The target is a DUF1801 domain-containing protein from Micrococcales.

Target sequence: MSGTTGPGDHAADDAGSAASWRDRRREAAAAHAEALAARQRAEAARARALIEEFLDGVRAGGPAPVPLHVRSYDGRARYRTPLQGWYLRRDETVGIDTDGAFYVLTAPGSLAARFRGVQPTPQDPPLVIGAGGKDGESIDLADALRRVLTGEV

Starting nanobody binder, numbered sequentially: EVQLVESGGGLVQPGGSLTLSCAASGFTFSRRLMAWYRQAPGKKRELVAGIGILGVTGYMDSVKGRFTISRDNAKNSVYLQMNSLRAEDTAVYYCATGSSESLGGSGLGEFDLWGQGTLVTVSS

Predicted complex (target, then binder):
Amino acid sequence: MSGTTGPGDHAADDAGSAASWRDRRREAAAAHAEALAARQRAEAARARALIEEFLDGVRAGGPAPVPLHVRSYDGRARYRTPLQGWYLRRDETVGIDTDGAFYVLTAPGSLAARFRGVQPTPQDPPLVIGAGGKDGESIDLADALRRVLTGEV
Amino acid sequence: EVQLVESGGGLVQPGGSLTLSCAASGFTFSRRLMAWYRQAPGKKRELVAGIGILGVTGYMDSVKGRFTISRDNAKNSVYLQMNSLRAEDTAVYYCATGSSESLGGSGLGEFDLWGQGTLVTVSS
Repeated sequence: MSGTTGPGDHAADDAGSAASWRDRRREAAAAHAEALAARQRAEAARARALIEEFLDGVRAGGPAPVPLHVRSYDGRARYRTPLQGWYLRRDETVGIDTDGAFYVLTAPGSLAARFRGVQPTPQDPPLVIGAGGKDGESIDLADALRRVLTGEV
Repeated sequence: EVQLVESGGGLVQPGGSLTLSCAASGFTFSRRLMAWYRQAPGKKRELVAGIGILGVTGYMDSVKGRFTISRDNAKNSVYLQMNSLRAEDTAVYYCATGSSESLGGSGLGEFDLWGQGTLVTVSS
């Protein structure tokens, strides 16, 4: 008998046991990853709801949108963008466009950015701007939006 | 335990004014969208006014310019100032919020947490 012994004869018990253990590990890691992703989606949904309330407020008579610029990391340069909206911090490092998309408005300096501008990519809005930094550098999204609505930038 | 307690209802003549209050407890008031609903006899409950987490307000068309919703987060209270009252404003008025802190601005859920209501009667 010269048939090909397929995977899964005697090695199947050992390989099946090792594969089963790897599968259980993979399933546990996937469950942790899915739980984290679900929490992140829920937090982003809460942040988007705040931004939608903000947009209703500015459209009902709040401050007009302004051109948004991107700053270099050292703050020495400003680059134009196609965006109109509102800055959420005094240092102008984050903003919301007129559609409610959230942006980080900093980038590495470059000569191309000076001449051609920058097109930032929107990001999921956080509930706390600057989270994980120093306490004096963070602000709740709701507080930032409220300050813009009332003109207290 | 979550509580919403309305007060300030009563009998008032057409053209008169009335202020409704709602005291809230048992949840983080500053993180909830708050609303006033009303229900006249034999009619469905209808949204009158809402106020979001940021303080942005909305009103049903028939009360715009006559009613004002406001909130005081320090007192965990929401108010409805009703001016130029009309007979069609006669209803039981309910303070409401959703069970979730994620209701700000989006209108995502129905309001499912209610007070007992306060009766407003506008009659000559």

Every structure and outcome here is a model's prediction, not an experimental measurement.

Trial 1. Should the G52→A + E101→D + G104→D variant bind worse than its parent, the best design so far (here, the start)?

Result: Yes, it is predicted to bind far worse. The original binder residues only graze target E53, R46 and A49, respectively, and the variant cannot be placed reliably. Replacing two glycines may restrict loop shapes, but no single mutation can be blamed.

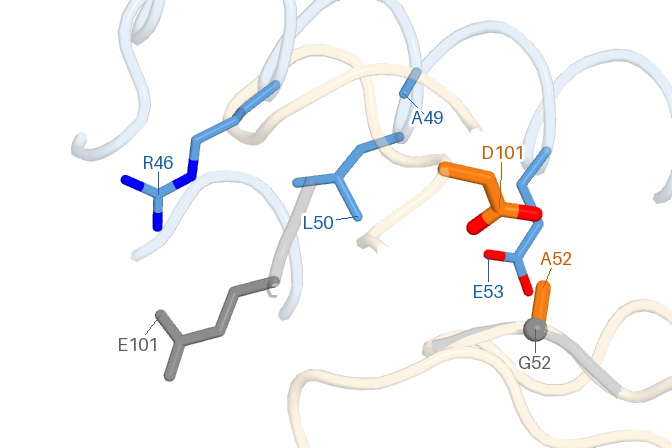
E101→D and G52→A are overlaid on the parent's pose near target R46, A49 and E53, with old side chains gray, new ones orange and target residues blue. Dashes in these pictures mark polar contacts in a single prediction; the description keeps to bonds found in a majority of the models.

Trial 2. Would S102→N + G105→L make the binder hold the target any differently?

Result: Yes, more strongly in the model, and this becomes the parent. Binder L105 rests against target E53 and D56, which glycine only brushed, while N102 loosens the serine's contact with target R46. The leucine's added surface may help, though both mutations arrive together.

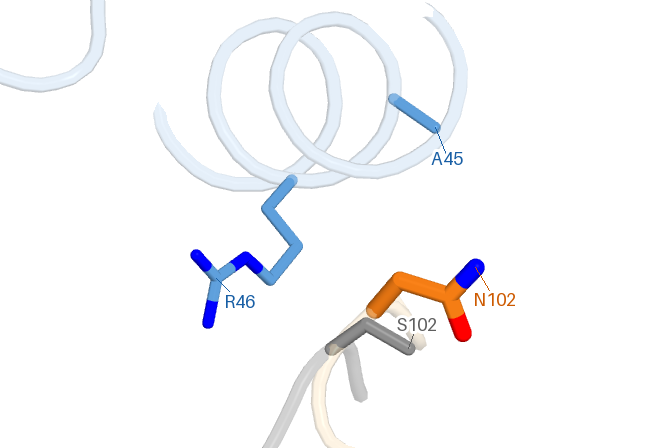
S102→N is shown beside target A45 and R46.

Trial 3. Imagine the parent changed only by L105→N. How would its affinity compare?

Result: Predicted affinity is lower. Binder N105 trades packing against target E53 and D56 for a hydrogen bond to D56, and binder L54 loses touch with target R146. Even acidic side chains have carbon surfaces, and covering them seems worth more here than an added polar bond.

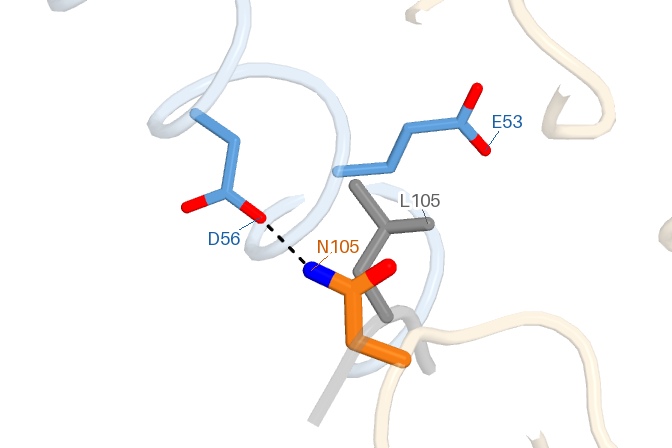
L105→N is shown with target E53 and D56.

Trial 4. Which tag suits R31→W: better, worse or tie?

Result: A predicted tie, so the parent keeps R31. Tryptophan removes a positive charge near target R46 and lies against R46 and L50, but binder L105 loses contact with target D56. The gains and the loss may cancel.

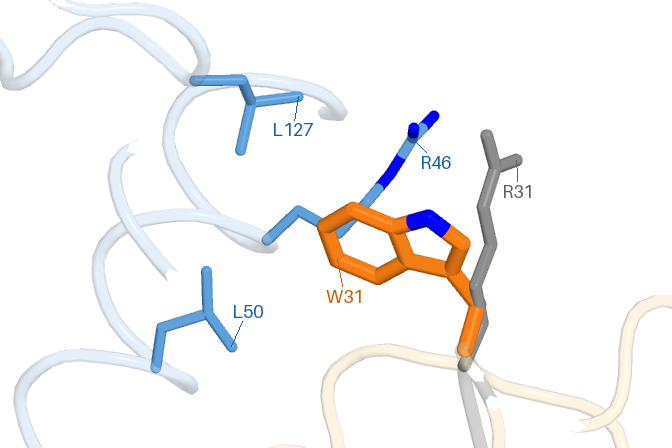
R31→W is shown near target R46, L50 and L127.

Trial 5. What happens to binding with G58→K + S100→Y + N102→L?

Result: Binding is predicted to improve, and all three mutations carry forward. Binder positions 58 and 100 previously had no lasting contact. Now K58 forms a salt bridge with target D56, while Y100 covers target A49, L50 and E53, hydrogen-bonding to E53 and the A49 backbone. Binder L102 gives up asparagine's faint contacts. The charge pair and the tyrosine both plausibly contribute, but neither is tested alone.

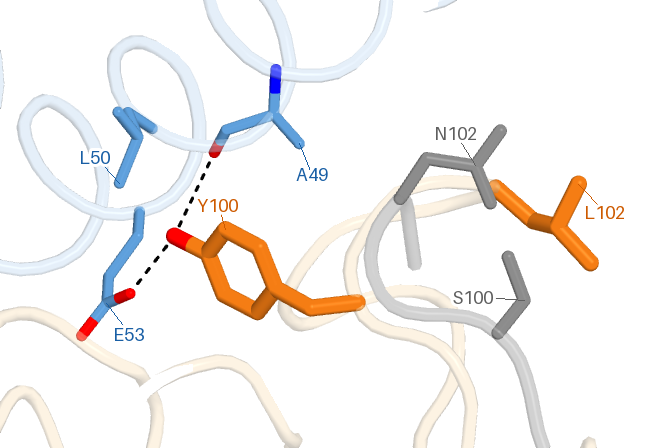
S100→Y and N102→L appear by target A49, L50 and E53, with the old binder overlaid on the new pose.

Trial 6. Should V56→Y + Y100→I + L105→Y bind better or worse than the parent?

Result: Far worse, by prediction. Binder Y56 keeps valine's contacts, but I100 reaches only target R46 and A49, losing the tyrosine's hydrogen bonds. Binder Y105 retains target E53 but not D56. The losses at position 100 are a likely cause, although the mutations cannot be separated.

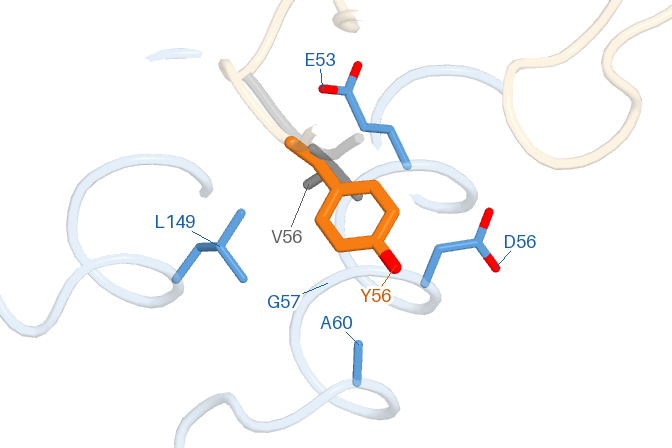
V56→Y is shown with target E53, D56 and G57.

Trial 7. Would I53→K + V56→H + S106→H alter binding?

Result: Yes, modelled binding is much weaker, with no dependable pose. In the parent, binder I53 meets target L50, V56 lies along target E53, D56 and G57, and S106 skims target E52. Charged or polar replacements may suit the two packed positions poorly.

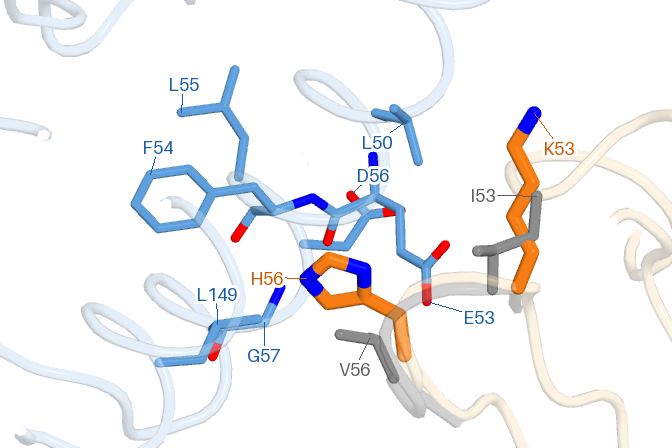
V56→H and I53→K are overlaid on the parent's pose near target L50, E53, D56 and G57.

Trial 8. Suppose the only mutation is F111→L. How would affinity compare with the parent's?

Result: Computed affinity is higher, making this the new parent. Neither side chain at binder position 111 touches the target consistently, so the contacts do not explain the gain.

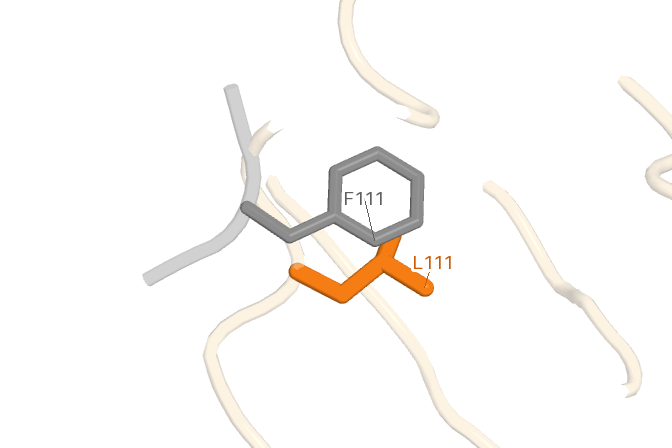
F111→L is shown with no target residue close enough to draw.

Trial 9. Is Y100→F + E101→Q + L105→H better, worse or a tie?

Result: Worse, by a large predicted margin, and the binder's placement becomes uncertain. The mutations remove the hydroxyl that bonds to target E53, the negative charge beside target R46 and the leucine resting on E53. Any of these could matter.

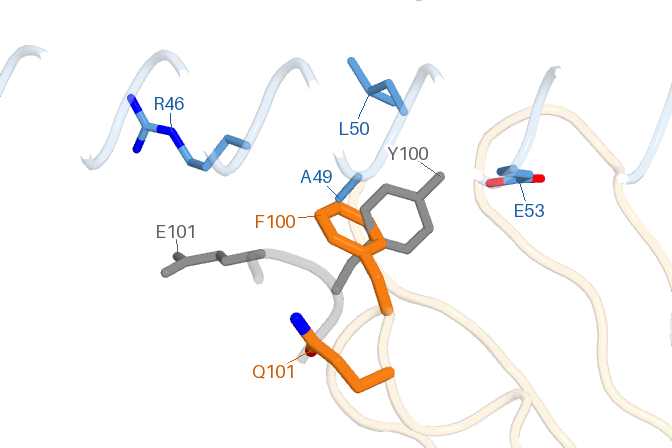
Y100→F and E101→Q are overlaid on the parent's pose by target R46, A49, L50 and E53.

Trial 10. What does L54→R + Y100→K do to binding?

Result: Predicted binding deteriorates sharply, and no reliable pose emerges. Binder L54 normally nestles among target L50, F54, A142, L145 and L149, while Y100 covers target A49, L50 and E53. Burying charges against these mostly nonpolar surfaces is probably costly.

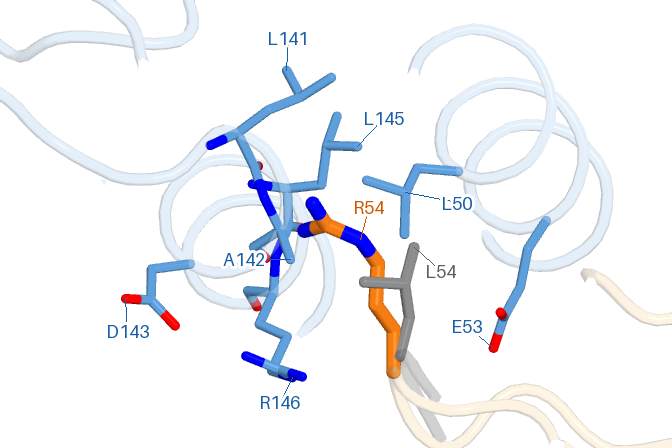
L54→R is overlaid on the parent's pose among target L50, A142, L145 and R146.

Trial 11. Should I53→T + L54→Q + V56→Y bind worse than the parent?

Result: Yes, it is expected to bind far worse, and the model cannot settle on a pose. All three parent residues both pack against the target and hydrogen-bond through the backbone to target E53. Threonine and glutamine probably make poor partners for the hydrophobic patch around target L50, though the bulky tyrosine may also contribute.

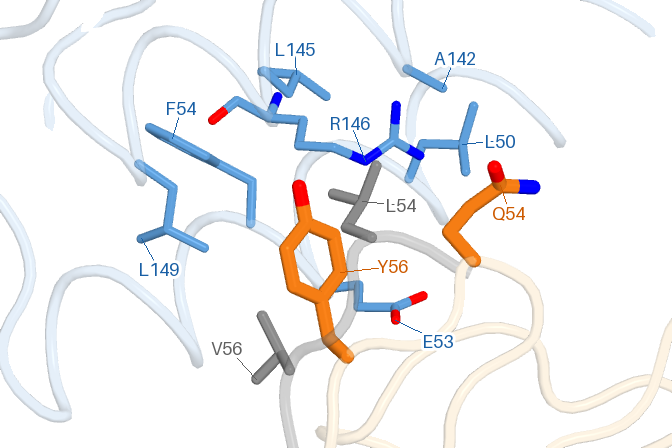
L54→Q and V56→Y are shown with target L50, E53, F54, L145 and L149.

Trial 12. Would I53→H leave binding any different?

Result: Yes, weaker in the prediction. Binder H53 preserves isoleucine's contact with target L50 and its backbone bonds, and adds a hydrogen bond to target R146. Elsewhere, binder L105 gains contact with target D56, but K58 loses its salt bridge to that residue. The new contacts apparently fail to offset the lost bridge or the greater polarity.

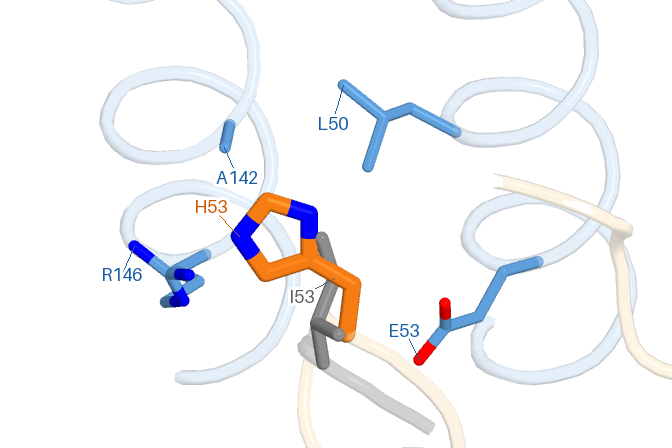
I53→H is shown with target L50, E53, A142 and R146.

Trial 13. Picture the parent with G52→R + L54→I. How would its affinity compare?

Result: Modelled affinity is lower. Binder R52 leans on target E53, which glycine hardly reached, and forms a salt bridge with D56, while binder K58 and V56 lose their contacts with D56. Binder I54 misses target L50 and R146, and I53 loses its backbone bond to R146. Arginine may merely displace an existing partner, and isoleucine's branching may fit less well than leucine's.

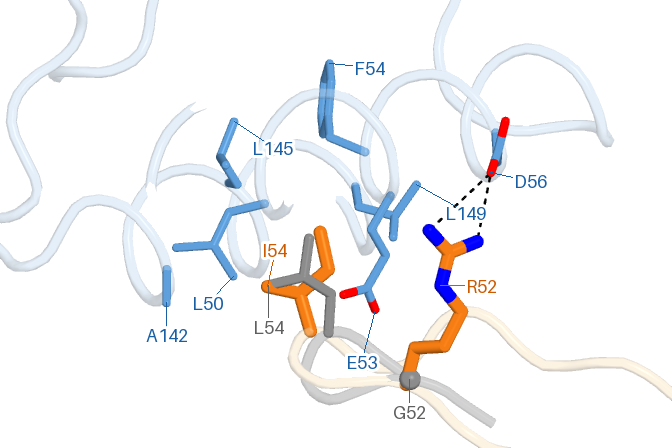
L54→I and G52→R are shown with target L50, E53, F54 and D56.

Trial 14. How would you tag I53→M + Y100→F + L105→N: better, worse or tie?

Result: Worse, as computed. Binder M53 keeps isoleucine's contacts. F100, lacking a hydroxyl, leaves target L50 and E53 to sit against A45, R46 and A49, and binder N105 only grazes target E52. Both thus release target E53, a plausible cause, and L105→N has already lowered predicted affinity on its own.

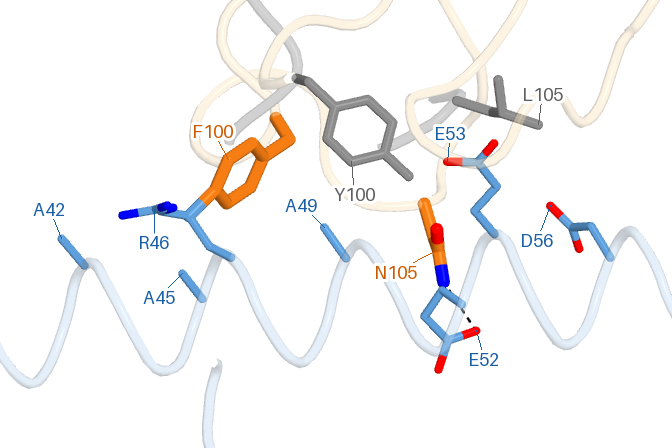
Y100→F and L105→N are shown with target A45, R46, A49, E52 and E53.

Trial 15. What happens when the binder carries L105→K?

Result: Binding is expected to deteriorate. Despite the acidic residues nearby, lysine forms no salt bridge, exchanging leucine's packing on target E53 for a glancing contact with E52. Binder Y100 also stops packing against target E53, and L54 against target R146. Again, nonpolar contact seems to be what counts at position 105.

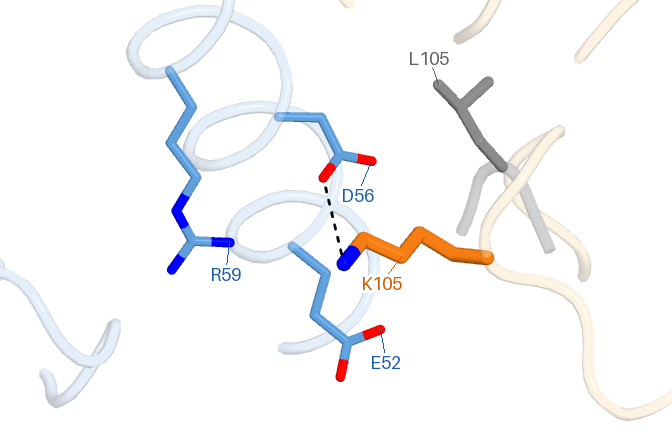
L105→K appears near target E52, D56 and R59, with the old binder overlaid on the new pose.

Trial 16. Should R32→Y + I53→F + E101→D bind better or worse than the parent?

Result: Far worse, according to the model. Binder position 32 still makes no lasting contact and F53 keeps isoleucine's partners, but the shorter D101 loses target R46. The pose shifts, breaking binder K58's salt bridge and lifting Y100 off target A49 and L50. Which mutation drives the shift is unclear.

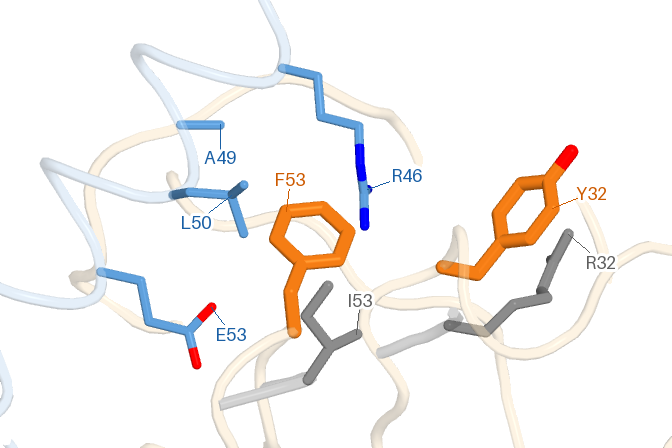
I53→F and R32→Y are shown with target R46, A49, L50 and E53.

Which design comes out best overall?

The trial 8 variant, which is predicted to bind far better than the start and differs from it by G58→K + S100→Y + S102→L + G105→L + F111→L.

Its sequence: EVQLVESGGGLVQPGGSLTLSCAASGFTFSRRLMAWYRQAPGKKRELVAGIGILGVTKYMDSVKGRFTISRDNAKNSVYLQMNSLRAEDTAVYYCATGSYELLGLSGLGELDLWGQGTLVTVSS

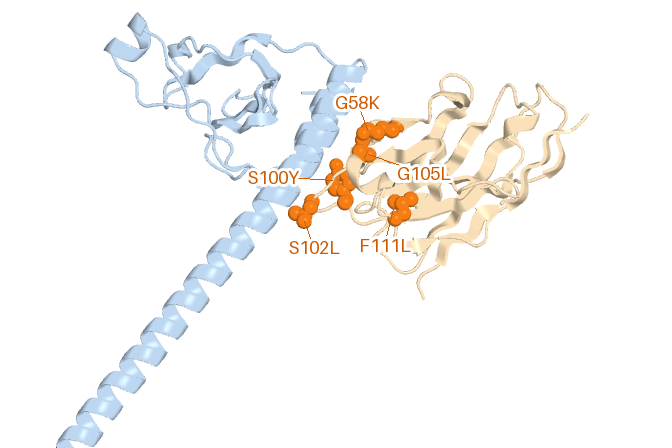
The whole final complex shows the target in pale blue and the binder in pale orange, with side chains that differ from the start as orange spheres.

What does this target want from a binder?

The predictions favor aliphatic side chains in CDR2: I53 against target L50, L54 in the hydrophobic patch between the target's helices, and V56 along target E53, D56 and G57. Backbone hydrogen bonds tie binder residues 53 to 56 to target E53, and a lysine at 58 pairs with target D56.

In CDR3, they favor tyrosine at 100, which both packs and hydrogen-bonds to target E53, glutamate at 101 beside target R46, and leucine at 105 against E53. Leucine at 111 helps for reasons unknown. Support for positions 54, 56, 58, 100 and 101 comes only from combined mutations.

The predictions argue against polar or charged replacements at binder positions 53, 54 and 105, and against adding a hydrogen bond or salt bridge at the expense of contacts already in place.